Fitting an antibody to a bacterial cupin domain

The site on this bacterial cupin domain-containing protein poses a mixed chemical problem. Its strands and loops place aromatic rings among glutamates, lysines and exposed backbone, so a binder that covers the nonpolar surface must also offer partners to the polar groups it strips of water.

Target sequence: MKNWPIWEKEVSKFDWEYNGNEECLILDGEVTVETDEGNFKIKPGDFVTFKDGLKCVWDVKKNIRKHYNFK

Starting antibody Fv: VH: QVQLQQSGPGLVKPSQTLSLTCGISGDVVMRVGDRWNWLRQSPSRGLEWLGRTYYYNRWVNDYAVSMKSRITINPDTSRNQFSLQLNSVTPEDTAVYYCARYNAGDDDDDDDDLGVWGRGTLVTVSS VL: QSVLTQPPSASGTPGQRVTISCSGSSSTIEGQGVNWYQQVPGKPPKLLIYYDGDRPSGVSDRFSGSKSGTSASLAISGLQSEDEADYYCEAFDSSSESKVFGGGTKLTVL

The predicted pose of the binder on its target:
């Protein structure tokens, strides 16, 4: 995971649709990810997998930094 | 050692399109984790961020809201560069334009490339 | 006026500690990371501080950043003549969805 690139995003709210799976290790920040199945709070230390085809809204509450890998 | 080489005309007439190119050496434009930015600086407006392009599963462009209707930033992987186009310029677009690399996840102690900038290109918009 | 407000100038003598302030709002400094840049005349800006207080490789530990509420501060300890430059704060402004810079502070080393 430390060899994975880092992505960061400022406090903002945006739509995202996944093309491919994403595995993420959250390093810093706070995000609520809004989906058809509910809202998920994401915080430092979380390891999260987003599945191919997921449509969501990223509601970034604090500037997020994460390791990520697309499959 | 990442270096950025800017090129483009220094004089543009009002209502025309400003076009600049930033060549990259020591890195590749499609490298995951890198963000490729355009900025400008003028006495009247100071430092302004215009936008960025980067590869995150697909090419992503983020543009300053004030510029969104006039700006395009394009990567060119075959030439290892990225470009700025700013349409419908006015004299208020006169500035020194900078390209810059940012990599938020670069934790290598030997890497001093966090926030690498080109030398700047003065673009004057005048009749 | 800039969205981020800095004093237009600051000064100190060699060896002293100088601070440069950056005042913003809840949409800029309070909710975001703050970056600081040094610009020597005739050169592009150089990143000194990111995420409020982190330093890139190759930046002296004489430079430190801090943030409280809607204000951020750059401190330069052990002031040297080479520190004479313009200094800019920068943050993302969630209200305009853009990165914004302060108006800059010209530091003179006496």
């Amino acid at each position: 995971m430390k060899n994975w690139p880092i992505w960061e995003k400022e406090v903002s709210k945006f739509d995202w649709e996944y093309n491919g799976n994403e595995e993420c290790l959250i390093l810093d920040g706070e995000v609520t990810v809004e989906t058809d199945e509910g809202n998920f709070k994401i915080k430092p230390g979380d390891f999260v997998t987003f599945k191919d085809g997921l449509k969501c809204v990223w509601d970034v509450k604090k500037n997020i930094r994460k390791h990520y890998n697309f499959k | 050692q990442v270096q950025l080489q800017q090129s483009g005309p220094g004089l543009v007439k009002p209502s025309q399109t400003l076009s600049l190119t930033c060549g990259i050496s020591g890195d590749v434009v499609m490298r995951v984790g890198d963000r490729w930015n355009w900025l400008r600086q003028s006495p009247s407006r100071g430092l302004e961020w215009l936008g960025r392009t980067y590869y995150y599963n697909r090419w992503v462009n983020d543009y300053a809201v004030s510029m969104k209707s006039r700006i395009t930033i394009n990567p060119d992987t075959s030439r290892n560069q990225f470009s700025l186009q700013l349409n419908s310029v006015t004299p208020e677009d006169t500035a020194v334009y900078y390209c810059a690399r940012y990599n938020a996840g670069d934790d290598d102690d030997d890497d001093d490339d966090l926030g690498v900038w080109g030398r700047g290109t003065l673009v004057t918009v005048s009749s | 006026q800039s969205v981020l407000t800095q004093p237009p100038s600051a000064s100190g003598t060699p060896g002293q500690r100088v601070t440069i302030s950056c005042s913003g709002s809840s949409s800029t400094i309070e909710g975001q990371g703050v970056n600081w840049y040094q610009q020597v005349p005739g050169k592009p800006p150089k990143l000194l501080i990111y995420y409020d207080g982190d330093r890139p490789s190759g930046v002296s530990d004489r430079f430190s950043g801090s943030k409280s509420g809607t204000s951020a501060s750059l401190a330069i300890s052990g002031l040297q003549s080479e520190d004479e430059a313009d200094y800019y704060c920068e943050a993302f402004d969630s209200s305009s969805e853009s990165k914004v810079f302060g108006g800059g502070t010209k530091l003179t080393v006496l």

Nothing here is measured in a laboratory: every structure and outcome is a computed prediction. Antibody residues are marked HC (heavy chain) or LC (light chain), and unmarked residues belong to the target. Numbering runs sequentially along each chain.

At the start, HC Y56 lies against W7, W16, Y68 and F70 and hydrogen-bonds to E22 and K66. HC R52 and LC K99 form salt bridges with E10, and HC D62 forms one with K9. Each mutant is made from and compared with the template, the best design so far, which changes only when a mutant improves on it.

1. The first mutant changes HC R to M at position 35, R to Y at position 52 and Y to E at position 56. The prediction is a large setback. In the template, these residues bond to the E8 backbone, pair with E10 and cover the aromatic cluster, respectively. The mutant has no reliable pose. A glutamate near E22 may be repelled, but no single mutation can be blamed.

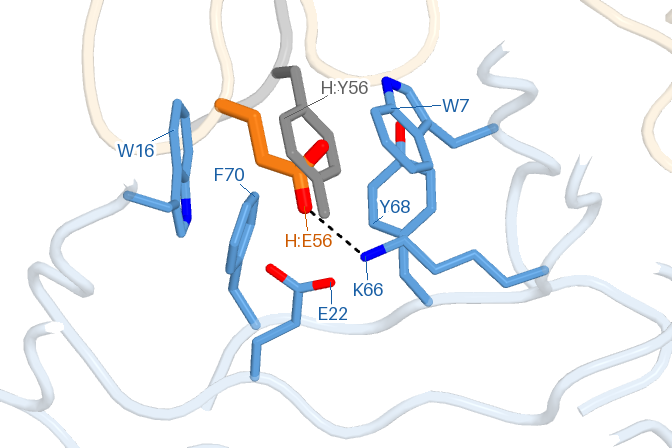
HC Y to E at position 56 beside W7, W16, E22, K66, Y68 and F70, with the old side chain gray, the new one orange and target residues blue. Here and below, any dashes link polar atoms that lie close in one sampled model; a bond that most other predictions lack is treated as absent in the text.

2. LC F to K at position 92, in CDR-L3, is predicted to be highly unfavorable for binding. The original ring rests against E10, and the mutant cannot be placed with confidence. Although lysine complements glutamate, E10 already has cationic partners, so added charge may be a poor exchange for packing.

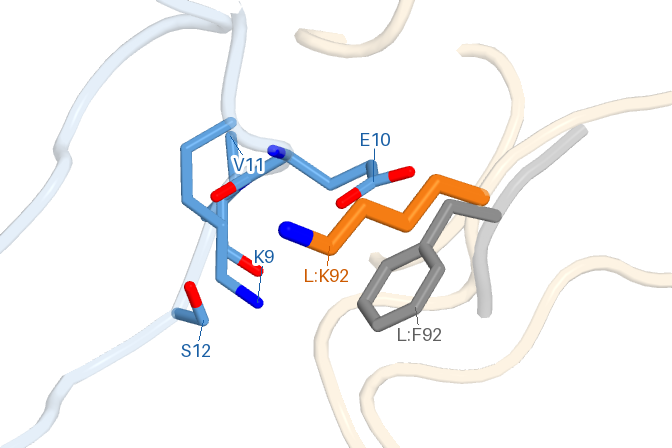
LC F to K at position 92, overlaid on the template's pose beside K9, E10, V11 and S12.

3. On this prediction, HC R to P at position 35, HC Y to L at position 56 and LC Y to N at position 51 would make binding much weaker. No dependable complex emerges. Proline cannot donate a hydrogen bond to E8, leucine lacks tyrosine's ring and hydroxyl, and asparagine offers less surface to N63 and R65. Any of these could contribute.

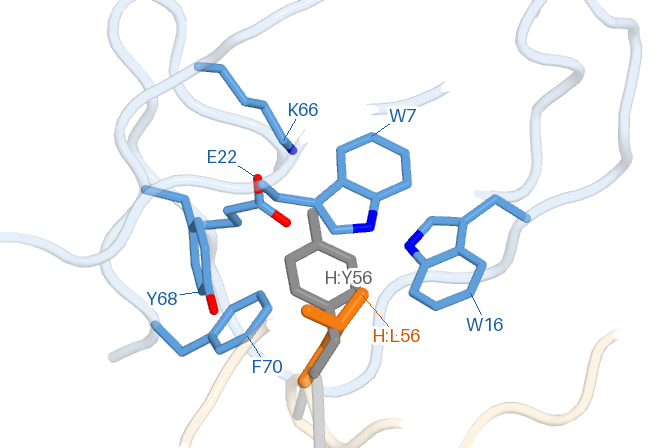
HC Y to L at position 56 among W7, W16, E22, K66, Y68 and F70.

4. For HC R to K at position 52 with Y to S at position 56, both in CDR-H2, the computed result is a major setback. The new contacts are uncertain. Lysine retains the charge that pairs with E10, whereas serine is too small to span the aromatic cluster, making it the likelier, though unproven, cause.

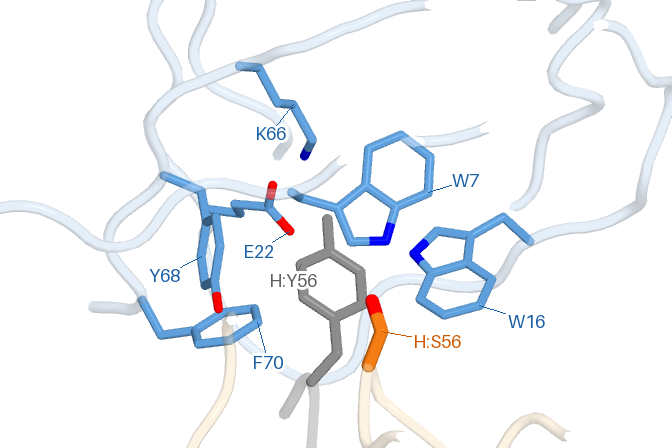
HC Y to S at position 56 with W7, W16, E22, K66, Y68 and F70.

5. LC S to T at position 94, in CDR-L3, is modelled as neutral for binding. With an added methyl group, the residue packs against V11 instead of grazing it, and LC Y51 gains a hydrogen bond to D28. Extra contacts do not guarantee a better design, and the template stands.

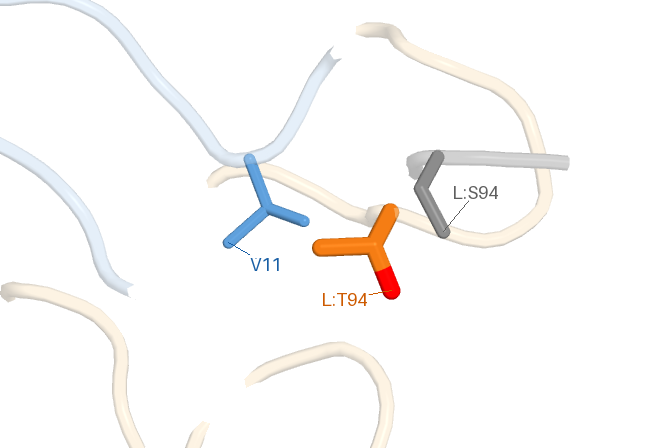
LC S to T at position 94 next to V11.

6. HC G to S at position 33, in CDR-H1, is expected to make binding stronger. Glycine brushes P5, I6 and Y68, and serine brushes only I6, so contacts do not explain the gain. Serine may steady the loop by limiting backbone freedom. This mutant becomes the template.

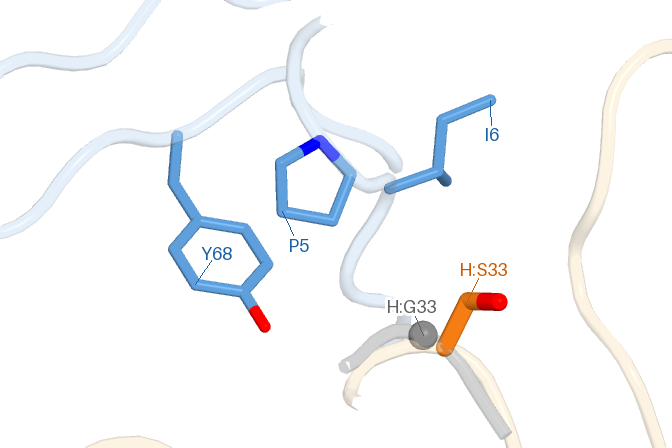
HC G to S at position 33 near P5, I6 and Y68.

7. HC S to R at position 33 is a predicted setback. The light touch on I6 disappears and arginine finds no lasting partner, although LC S94 now packs against V11. This position seems to suit a small polar side chain better than a long charged one.

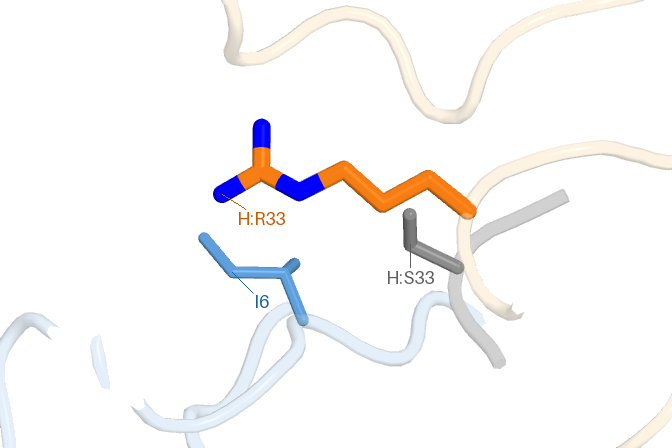
HC S to R at position 33, shown with I6.

8. Combining HC Y to R at position 54, HC Y to I at position 55 and LC Y to W at position 51 is computed to be very unfavorable for binding. The HC tyrosines only skim W7 and Y68, while LC Y51 hydrogen-bonds to E8 in this template. With no trustworthy pose, a distorted CDR-H2 and crowding by tryptophan both remain possible explanations.

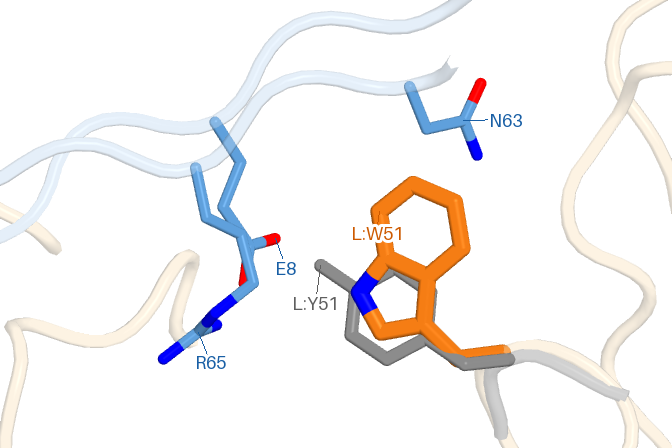
LC Y to W at position 51, overlaid on the template's pose beside E8, N63 and R65.

9. On this prediction, HC R to Y at position 35, in CDR-H1, would make binding stronger. Tyrosine preserves the hydrogen bond to the E8 backbone, and HC S33 gains one to the I6 backbone. A rigid ring may present its donor at less entropic cost than flexible arginine. The mutation is carried forward.

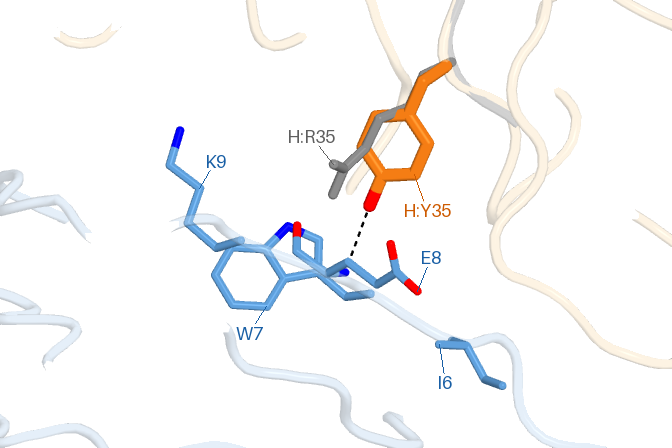
HC R to Y at position 35 alongside I6, W7, E8 and K9.

10. For HC D to E at position 109, in CDR-H3, the prediction is a neutral change. Neither residue keeps contact with the target, and the charge is the same, so the extra methylene presumably has little to act on. Aspartate stays.

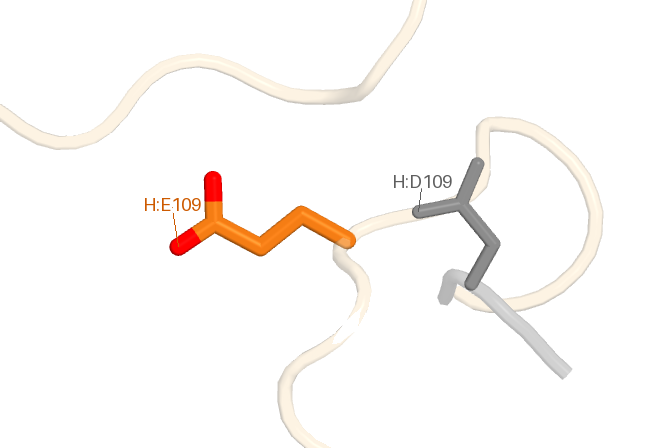
HC D to E at position 109, with the template overlaid on the new pose and no target residue close enough to draw.

11. HC N to S at position 57 with R to F at position 58 is predicted to be strongly unfavorable for binding. These CDR-H2 positions still pack against F70 and W16, respectively, but arginine's hydrogen bond to the E17 backbone is gone, and HC V60 loses its packing on W16. Retained packing may not compensate for these losses, though the two mutations cannot be separated.

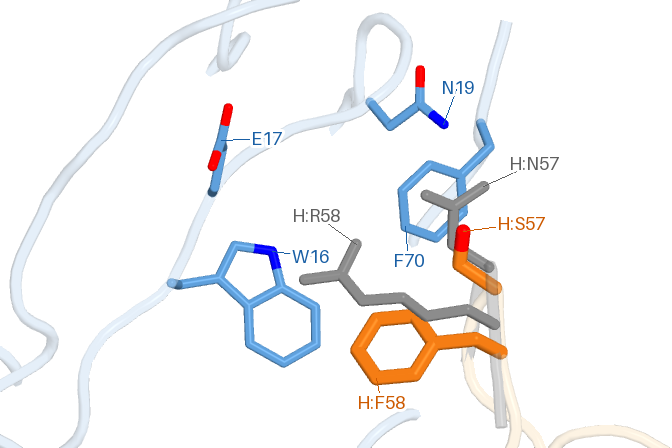
HC N to S at position 57 and R to F at position 58 with W16, E17, N19 and F70.

12. HC S to G at position 33 with A to V at position 104 is expected to make binding far weaker. Glycine gives up the hydrogen bond to I6. Valine, in CDR-H3, packs against I6 and E8 but lacks alanine's backbone hydrogen bond to R65. Packing of HC Y56 on E22 and HC Y102 on E8 also disappears. Mutant 6 suggests the reversion is costly, and valine's branching may add strain.

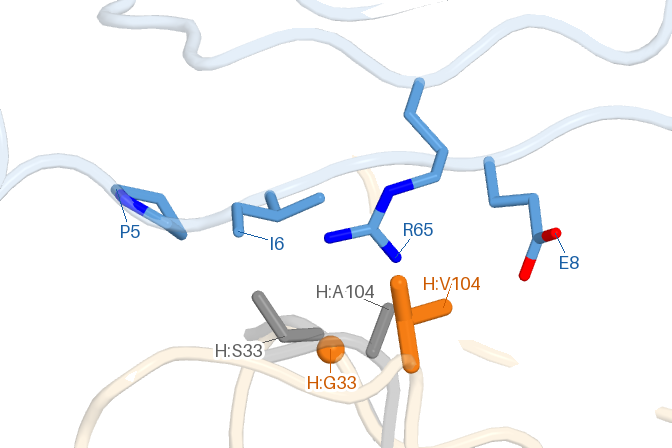
HC S to G at position 33 and A to V at position 104 with P5, I6, E8 and R65.

13. For LC Q to N at position 32 with G to L at position 33, both in CDR-L1, the computed result is an improvement. The shorter asparagine loses glutamine's packing and backbone hydrogen bond at V11, but leucine settles against N63, which glycine only grazes, and LC Y51 gains a hydrogen bond to R65. The gains may outweigh the losses, and both mutations enter the template.

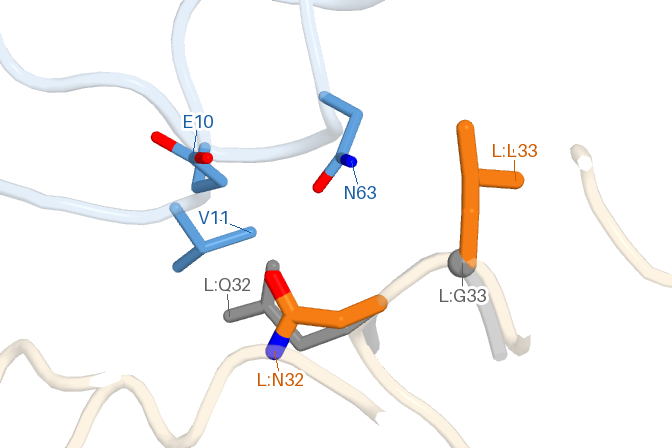
LC Q to N at position 32 and G to L at position 33 near E10, V11 and N63.

14. Changing HC R to Y at position 52, Y to T at position 56 and G to L at position 105 is modelled as highly unfavorable for binding. The mutant gives up a salt-bridge partner for E10, removes the ring from the aromatic cluster and adds bulk where glycine skims I6. Its placement is too uncertain to show which matters most.

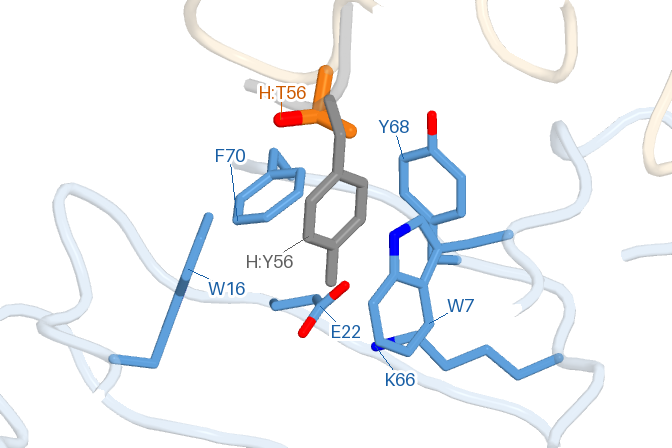
HC Y to T at position 56, overlaid on the template's pose among W7, W16, E22, K66, Y68 and F70.

15. On this prediction, LC L to M at position 33 would leave binding about the same. Methionine only brushes N63, which suggests that leucine's closer packing there is not essential. The template keeps leucine.

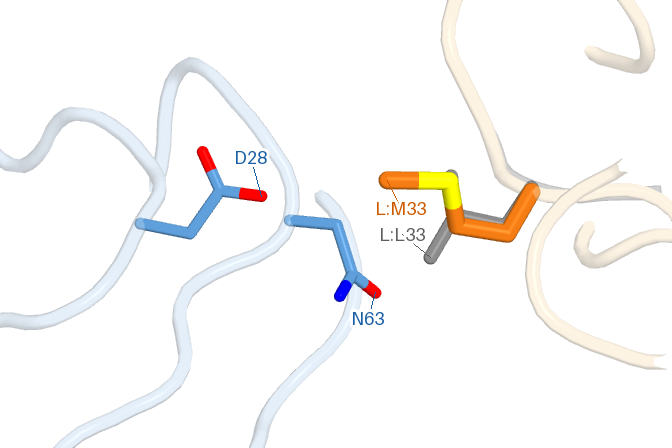
LC L to M at position 33 with D28 and N63.

16. HC Y to H at position 35 is a large predicted setback. Histidine makes no steady contact, so the hydrogen bond to the E8 backbone vanishes. HC A104 also loses its packing on I6, while LC E97 gains contact with S12. Arginine and tyrosine both reach E8, and histidine is probably too short.

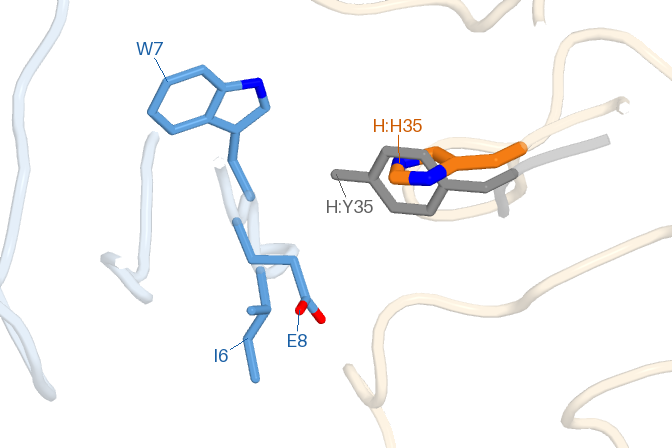
HC Y to H at position 35 beside I6, W7 and E8.

17. Together, HC V to G at position 32, HC V to I at position 60 and LC Y to F at position 51 are predicted to be favorable for binding. Glycine loosens the contact with P5, while isoleucine reaches W16, which the template's valine no longer holds. Phenylalanine keeps the packing on E8 and R65 without tyrosine's hydrogen bonds, and LC N32 gains a bond to the V11 backbone. Better coverage of W16 may help, but no mutation is tested alone. All three are kept.

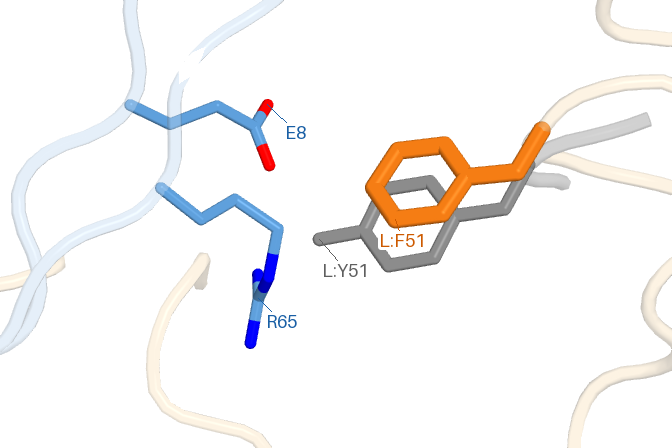
LC Y to F at position 51 with E8 and R65.

Mutant 17 is the best design overall, with a confidently modelled interface and predicted binding far better than at the start. Its accumulated changes are HC G32, HC S33, HC Y35, HC I60, LC N32, LC L33 and LC F51.

Final sequence: VH: QVQLQQSGPGLVKPSQTLSLTCGISGDVVMRGSDYWNWLRQSPSRGLEWLGRTYYYNRWINDYAVSMKSRITINPDTSRNQFSLQLNSVTPEDTAVYYCARYNAGDDDDDDDDLGVWGRGTLVTVSS VL: QSVLTQPPSASGTPGQRVTISCSGSSSTIEGNLVNWYQQVPGKPPKLLIYFDGDRPSGVSDRFSGSKSGTSASLAISGLQSEDEADYYCEAFDSSSESKVFGGGTKLTVL

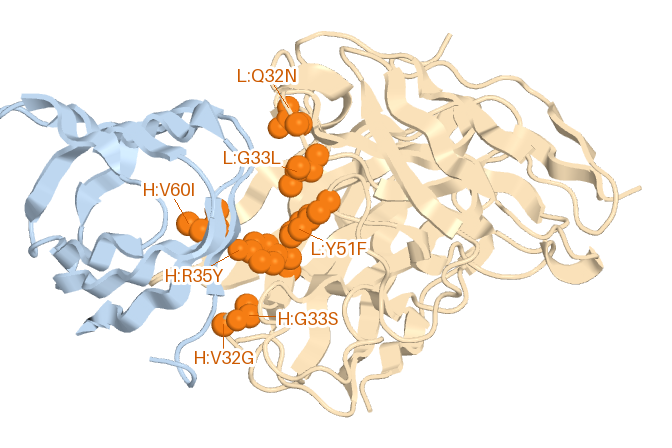
The final complex, with the target pale blue, the antibody pale orange and side chains that differ from the start as orange spheres.

Against this target, the predictions favor a binder that combines ring packing with hydrogen bonds to exposed backbone. HC Y56 supplies a ring for the aromatic cluster and a hydroxyl for E22 and K66. Around it, HC N57 and HC R58 bond to the backbone of N19 and E17, and nonpolar HC I60 covers W16. The strand from I6 to E8 favors a small polar serine at HC 33 and a long, rigid donor, tyrosine, at HC 35, with HC Y102, compact HC A104 and LC F51 packed alongside. E10 is met by the ring of LC F92 and the charges of HC R52 and LC K99, and K9 by HC D62.

The predictions tolerate conservative changes at LC 33, LC 94 and HC 109. They argue directly against lysine at LC 92, histidine at HC 35 and arginine at HC 33. They also discourage replacing HC R52, HC Y56 or the HC N57 and HC R58 pair, or enlarging HC A104, although that evidence comes only from combined mutations.